# Fitting a helical minibinder to a PsbP domain

A surface that mixes hydrophobic side chains with charged ones poses two problems for a binder: it must cover the nonpolar patches while leaving each charge either a partner or access to water. The site on this PsbP C-terminal domain-containing protein, from Bacteria candidate phyla, was such a surface, with leucines and valines set among arginines and aspartates.

Target sequence: MGAALRRAAALAAATLALGACAGKRIVHGVFHAPSGYRVALPPDGAWRIVDDSRADLELRHRWAPAGMLVNGVCDPAVARRGAGILARHLLLGMRDRVEIERGDVPVNGRVASHRLLEGRMRQSEDRVRVESYTLKDDRCVYDLLFVAAPEAFEAERGDFRQFVESFAGE

Starting minibinder, 76 residues: DEEEDDEEEIEEVIDDVRDEIIEFILFFINDDDDDDDDSEEENERIKKVLKKKFLIYLAVLISFVRSMFGRRRRRR

Folding the sequences together gives this model.
Amino acid sequence: MGAALRRAAALAAATLALGACAGKRIVHGVFHAPSGYRVALPPDGAWRIVDDSRADLELRHRWAPAGMLVNGVCDPAVARRGAGILARHLLLGMRDRVEIERGDVPVNGRVASHRLLEGRMRQSEDRVRVESYTLKDDRCVYDLLFVAAPEAFEAERGDFRQFVESFAGE
Amino acid sequence: DEEEDDEEEIEEVIDDVRDEIIEFILFFINDDDDDDDDSEEENERIKKVLKKKFLIYLAVLISFVRSMFGRRRRRR
Repeated sequence: MGAALRRAAALAAATLALGACAGKRIVHGVFHAPSGYRVALPPDGAWRIVDDSRADLELRHRWAPAGMLVNGVCDPAVARRGAGILARHLLLGMRDRVEIERGDVPVNGRVASHRLLEGRMRQSEDRVRVESYTLKDDRCVYDLLFVAAPEAFEAERGDFRQFVESFAGE
Repeated sequence: DEEEDDEEEIEEVIDDVRDEIIEFILFFINDDDDDDDDSEEENERIKKVLKKKFLIYLAVLISFVRSMFGRRRRRR
């Protein structure tokens, strides 16, 4: 047996098991996050998983200019803050922002802070439309985000809504 | 090389919005009336968490914009 190769492979697998390999946490089309939440994946014919994402799960549409993610951050001191202020961080990197919609909405019995906005990143003249849902419990803050070119947003938005509606904490 | 380009762009955006990030963090810390539970230790932890959240979404947005719109431009 290649003991040296197995040690390297074992260390890499152990190091990456929680963050880098989202595919290994998918069982029958459901992503099971290390922090304990789950979401159902959108149709795999239209969406691919982004490897090595900084988010818990990031998806990119195969032919439309659209993407979505889910991420959880668990810190009770942060989680006790209002969801609306926790959602504002998305505005810091955007210029020429237009807020289309903002409010609190129910998602599976939890109140989520919902935002819909459009803007551009500093390095680009191209605009993107962003929809976010921020949820929390006593321990964690969860963000679900959809980003798309404005012309593709409504066509692909339904898959994101199903993604959000599939979110289950605990 | 794509990871290197994203990292450089992330750093440039962070530098560009540095004061805005600091202002948001201070606003966030002060929003919860800091009389009882808001020690300097707690505030530093909150800063780290918020910076991490911002970095995640910034990295995704930069990568998305580069990927989605780079193909559409043929000229400068």

Structures and outcomes alike came from a model that predicts and rates interfaces, not from measurement. Each mutant of the binder was compared with the parent sequence, the best design up to that point.

## 1. Aspartate 32 to asparagine and methionine 68 to proline

Changing aspartate 32 to asparagine and methionine 68 to proline left predicted binding about the same. In the loop, neutral Asn32 still rested against target Arg81 but lost the salt bridges to Arg80 and Arg81. In helix 2, Pro68 only grazed target Pro65, which methionine had covered. New contacts, including binder Phe69 with that proline, may have compensated. Neither substitution was kept.

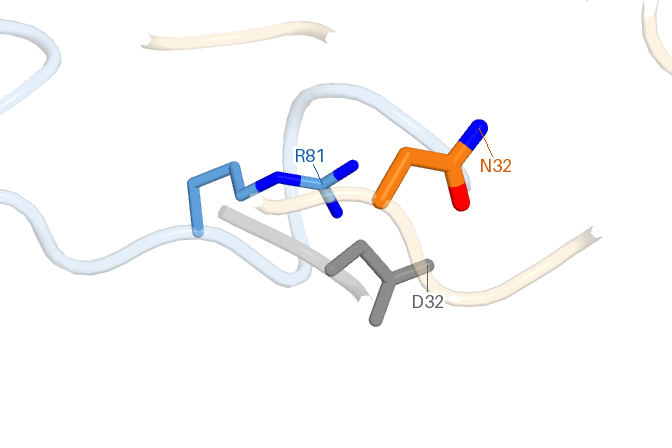
Aspartate 32 (gray, overlaid on the new pose) to asparagine (orange), beside target Arg81 (blue). Dashes in these pictures mark polar contacts in a single prediction; a bond that most other predictions lack is treated as absent in the text.

## 2. Aspartate 16 to glutamate

Aspartate 16 to glutamate, in helix 1, made little difference to the modelled interface. The longer side chain stayed against target Arg122 and added a salt bridge to it. Ion pairs compete with hydration, which may explain the lack of benefit. The parent sequence was retained.

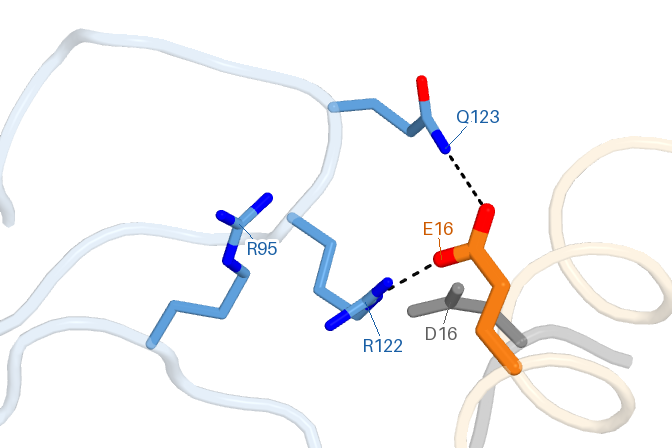
Aspartate 16 to glutamate, with target Arg95, Arg122 and Gln123.

## 3. Tyrosine 57 to methionine

The tyrosine 57 to methionine mutant was predicted to bind about as well as the parent sequence and was set aside. In helix 2, methionine kept contact with target Leu69, Leu90 and Asp143, but lost both the contact with His89 and the hydrogen bond to Asp143. A flexible nonpolar chain apparently sufficed in place of the ring.

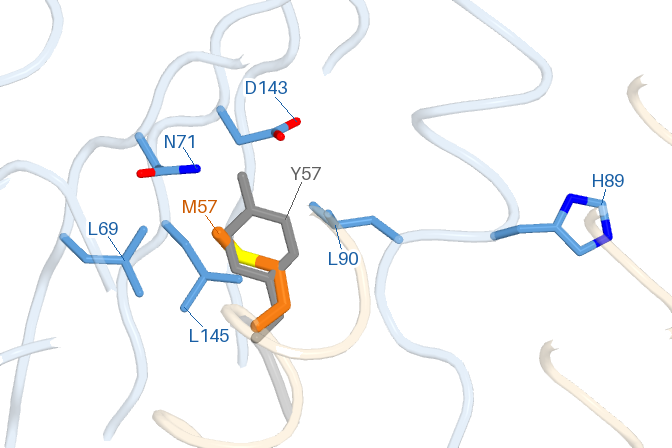
Tyrosine 57 to methionine, among target Leu69, His89, Leu90 and Asp143.

## 4. Serine 63 to threonine

Serine 63 to threonine had no appreciable predicted effect. Both versions of this helix 2 residue only brushed target Arg60, so the added methyl group probably had little to cover. Serine stayed.

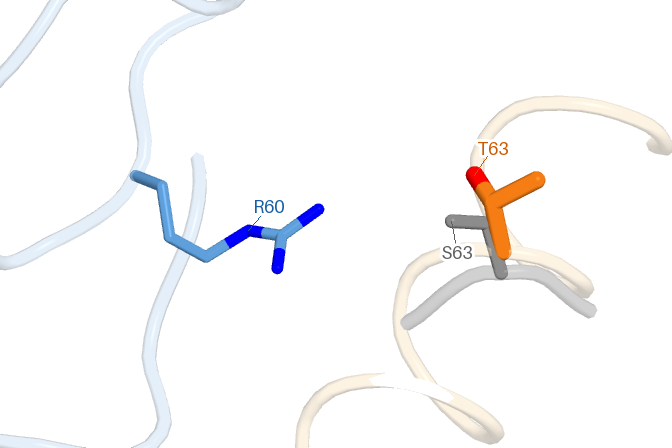
Serine 63 to threonine, near target Arg60.

## 5. Aspartate 31 to glutamate

The modelled interface held steady on changing aspartate 31 to glutamate. Either loop residue lay against target Ile85, whose hydrocarbon side chain offered no charge for a longer acid to reach. The substitution was dropped.

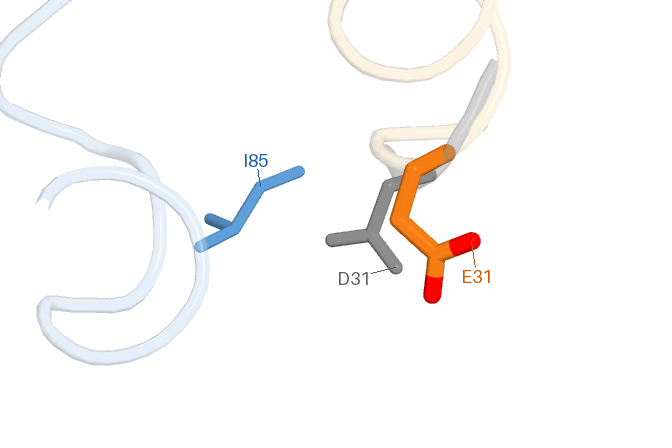
Aspartate 31 to glutamate, beside target Ile85.

## 6. Phenylalanine 24 to tyrosine and isoleucine 56 to valine

With phenylalanine 24 to tyrosine and isoleucine 56 to valine, the modelled interface improved. In helix 1, Phe24 had touched target Leu92. Tyrosine kept that contact, added target Arg88 and His89, and hydrogen-bonded to the backbone of Ile85. In helix 2, the smaller Val56 retained target Arg54 and Ala55 and gained Asn71. Next to it, binder Tyr57 shifted its hydrogen bond from target Asp143 to the backbone of Leu90.

A ring tipped with a hydroxyl plausibly suited the target helix, which offered both side chains to lean on and a backbone partner. However, neither substitution was tested alone, so the credit could not be divided. Both entered the parent sequence.

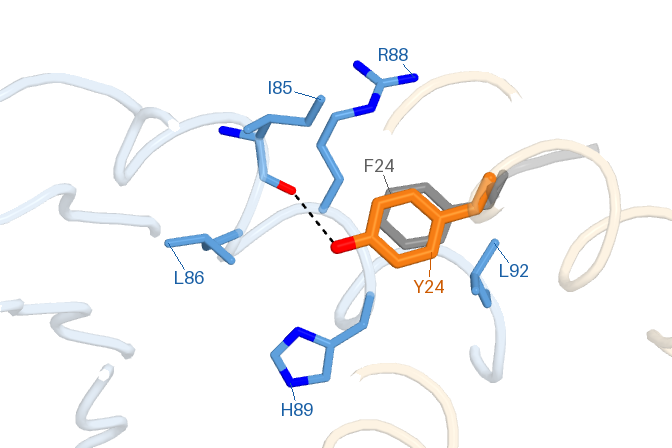
Phenylalanine 24 to tyrosine, with target Ile85, Arg88, His89 and Leu92.

## 7. Leucine 61 to methionine

Leucine 61 to methionine was neutral in the prediction. This helix 2 position already met target Met121 and Val147, and methionine also reached Val130. Leucine seemingly covered the nonpolar patch well enough, and it was retained.

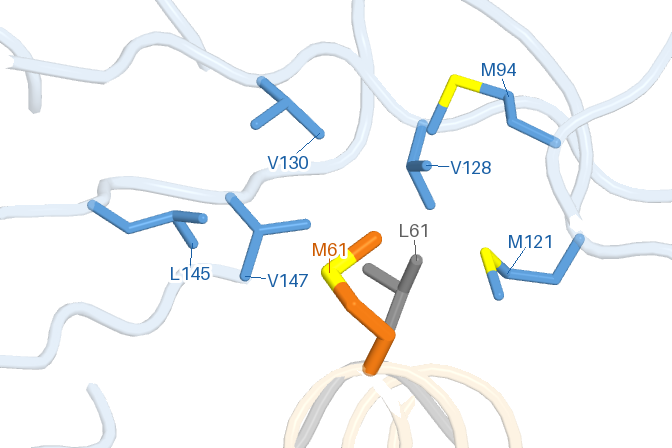
Leucine 61 to methionine, among target Met121, Val130 and Val147.

## 8. Arginine 45 to glutamine and lysine 53 to glutamine

The mutant combining arginine 45 to glutamine with lysine 53 to glutamine was predicted to bind worse. Helix 2 lost the salt bridges from Arg45 to target Asp75 and from Lys53 to target Asp143. Gln53 still touched target Val73 and His89 but lacked lysine's hydrogen bond to the Leu86 backbone. Removing positive charge opposite target acids was a likely cause, although this pair alone could not show which loss mattered. Both substitutions were rejected.

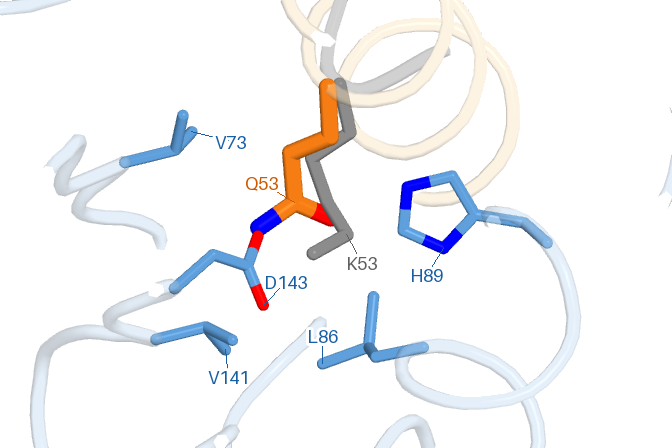
Lysine 53 to glutamine, with target Val73, Leu86, His89 and Asp143.

## 9. Phenylalanine 28 to methionine and tyrosine 57 to aspartate

When phenylalanine 28 to methionine was paired with tyrosine 57 to aspartate, the modelled interface deteriorated. In helix 1, Met28 lost target Val78 but gained a backbone hydrogen bond to Arg81. Asp57 hydrogen-bonded to target His89, yet gave up Leu90 and placed a carboxylate beside Leu145 and the negatively charged Asp143. Since methionine had been tolerated at position 57, repulsion and charge burial seemed likelier causes than loss of the ring, though Met28 could have contributed. The mutant was discarded.

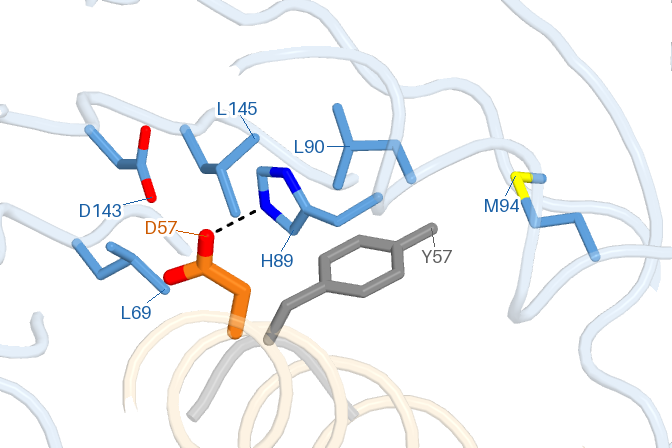
Tyrosine 57 to aspartate, among target His89, Leu90, Asp143 and Leu145.

## 10. Aspartate 16 to glutamate

On the updated parent sequence, aspartate 16 to glutamate left predicted binding essentially unchanged. Asp16 now formed salt bridges with target Arg95 and Arg122, whereas glutamate paired only with Arg122. The extra length offered no evident advantage and was not adopted.

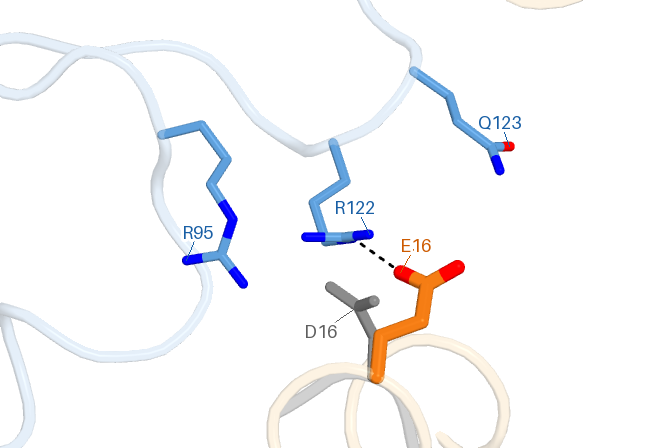
Aspartate 16 to glutamate, near target Arg95, Arg122 and Gln123.

## 11. Serine 67 to glutamine

Serine 67 to glutamine neither improved nor weakened the modelled interface. Late in helix 2, either residue hydrogen-bonded to target Arg60, suggesting that the small hydroxyl and the longer amide served equally well. Serine remained.

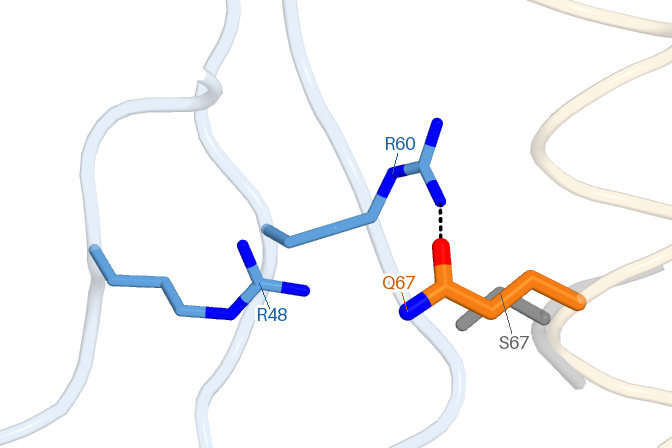
Serine 67 to glutamine, with target Arg48 and Arg60.

## 12. Phenylalanine 69 to tyrosine

Changing phenylalanine 69 to tyrosine gave much the same predicted binding. The helix 2 ring stayed against target Asp126 and gained a hydrogen bond to the Arg127 backbone. That bond may merely have replaced one to water, and the substitution was not carried forward.

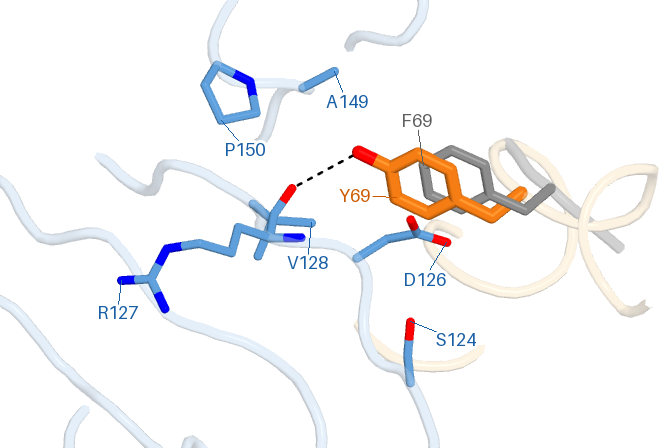
Phenylalanine 69 to tyrosine, near target Asp126, Arg127 and Ala149.

## 13. Phenylalanine 28 to valine

The phenylalanine 28 to valine mutant was predicted to bind better. Valine gave up target Val78 but kept Arg81, Ile85 and Leu86, and the backbones of binder Val28 and Ile29 now hydrogen-bonded to target Arg81. Binder Tyr24 also moved its hydrogen bond from the backbone of target Ile85 to that of Leu86.

A compact side chain may have let helix 1 settle more favorably against the target. Methionine had also allowed a backbone bond at position 28, but the accompanying Asp57 could have masked any benefit. Val28 joined the parent sequence.

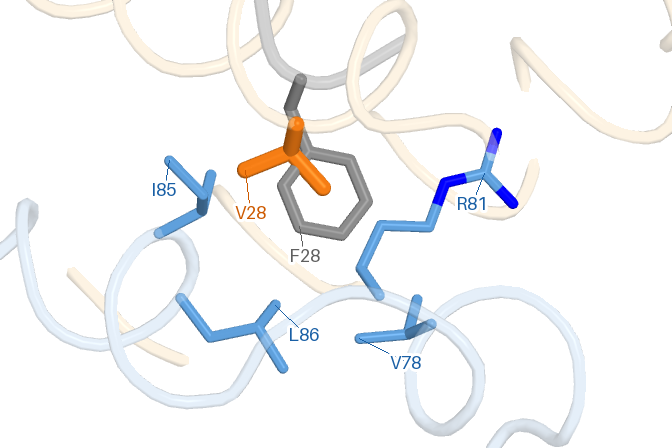
Phenylalanine 28 to valine, with target Val78, Arg81, Ile85 and Leu86.

## 14. Valine 13 to glutamate and phenylalanine 27 to alanine

Together, valine 13 to glutamate and phenylalanine 27 to alanine produced no clear change in predicted binding. In helix 1, Glu13 lay against target Met121, which valine had scarcely reached, while Ala27 touched target Ile85 instead of the ring's partner, Arg88. The ring appeared dispensable, unless the effects cancelled. Neither substitution was retained.

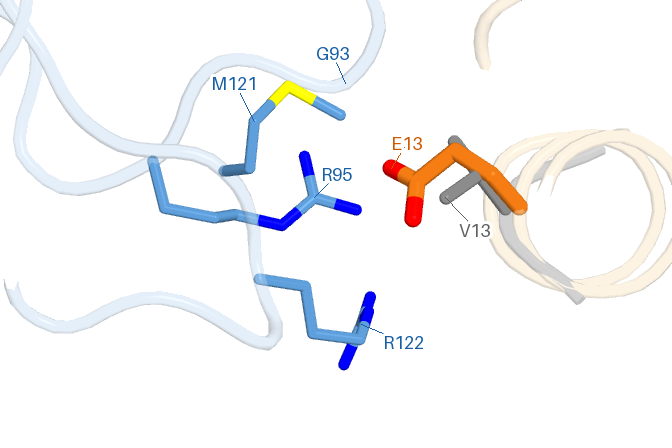
Valine 13 to glutamate, near target Arg95, Met121 and Arg122.

## 15. Aspartate 16 to glutamate

With binder Val28 in place, aspartate 16 to glutamate again left the modelled interface about level. Glutamate kept the salt bridge to target Arg122 and lost the one to Arg95. The two acids thus appeared interchangeable across these backgrounds, and aspartate stayed.

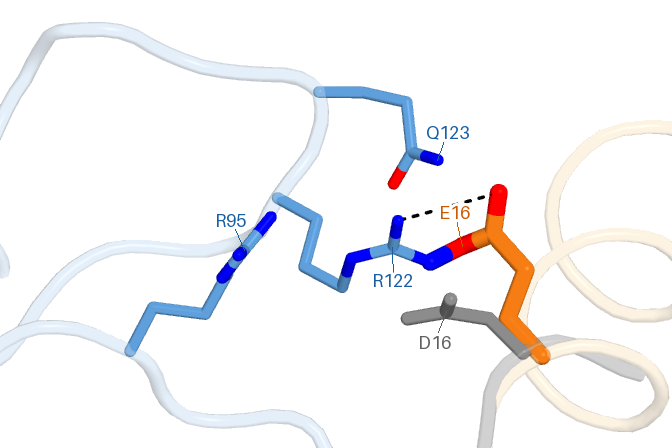
Aspartate 16 to glutamate, beside target Arg95, Arg122 and Gln123.

## 16. Arginine 45 to glutamine

Alone, arginine 45 to glutamine had little predicted effect and was not kept. A hydrogen bond to target Asp75 replaced the salt bridge, apparently adequately. This pointed to the loss of binder Lys53, or of both charges together, as the trouble in mutant 8, although the parent sequence had since changed.

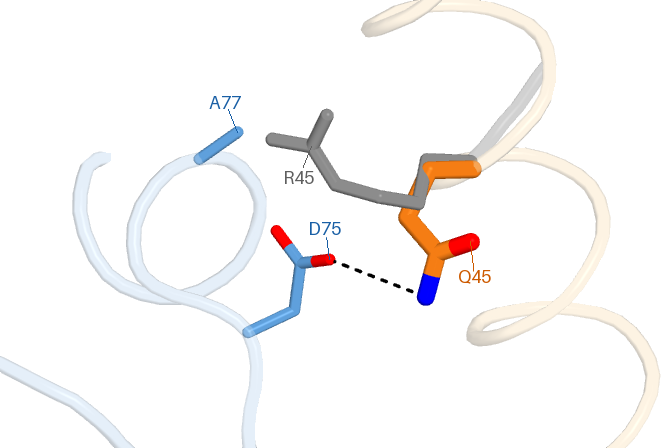
Arginine 45 to glutamine, with target Asp75 and Ala77.

## 17. Valine 17 to isoleucine

The valine 17 to isoleucine mutant roughly matched the parent sequence in predicted binding. From helix 1, valine had only skimmed target Gly93 and Arg95, while isoleucine rested on Leu92 and Gly93. The added nonpolar contact was perhaps too small to matter, and valine remained.

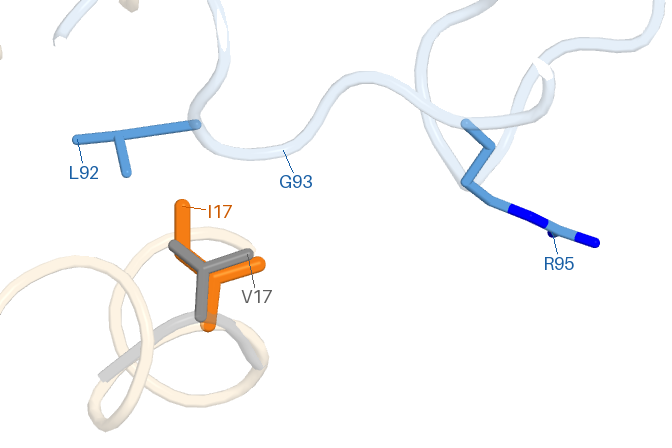
Valine 17 to isoleucine, near target Leu92, Gly93 and Arg95.

## 18. Phenylalanine 27 to alanine and tyrosine 57 to methionine

Combining phenylalanine 27 to alanine with tyrosine 57 to methionine left the modelled interface comparable. Ala27 largely withdrew from target Arg88. Met57 preserved contact with target His89, Leu90 and Leu145 without tyrosine's hydrogen bond to the Leu90 backbone, again suggesting that nonpolar bulk sufficed there. Neither substitution was adopted.

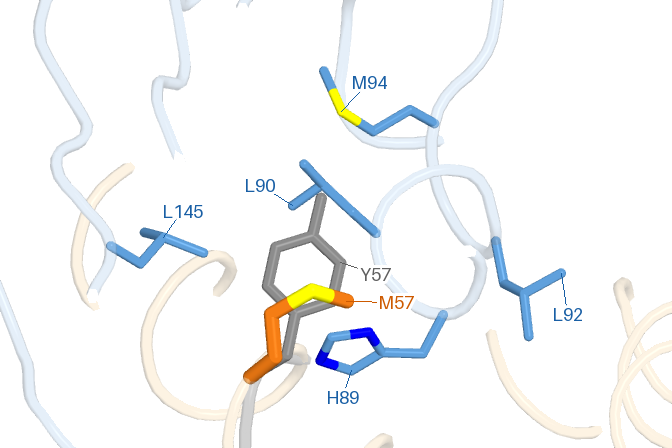
Tyrosine 57 to methionine, among target His89, Leu90 and Leu145.

## What the target wanted from a binder

The best design was mutant 13, which carried phenylalanine 24 to tyrosine, phenylalanine 28 to valine and isoleucine 56 to valine. It was predicted to bind far better than the starting design, and its interface was modelled with confidence.

Final sequence: DEEEDDEEEIEEVIDDVRDEIIEYILFVINDDDDDDDDSEEENERIKKVLKKKFLVYLAVLISFVRSMFGRRRRRR

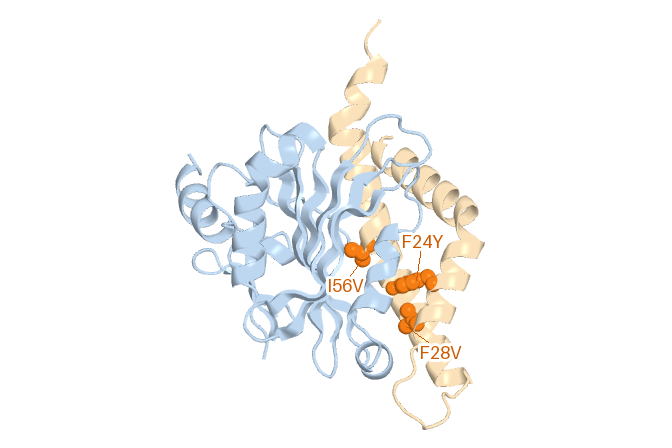
The final complex, with the target pale blue, the binder pale orange and the substituted side chains as orange spheres.

On binder helix 1, the predictions favored a compact valine at position 28, against target Arg81, Ile85 and Leu86. They also favored tyrosine at 24, bonding to the target helix, in combination with valine at 56 on helix 2. Either acid served at position 16, opposite target Arg122.

Along helix 2, the favored design had lysine at 53 facing target Asp143, and large, uncharged residues at 57 and 61, where methionine was also tolerated. Binder Ile46, Val49, Val60 and Phe64 supplied further hydrophobic contact but were never varied. The predictions argued against removing the positive charges at 45 and 53 together and, by inference from a paired substitution, against an acid at 57 beside target Asp143. Merely lengthening a side chain or adding a peripheral hydrogen bond brought no predicted gain.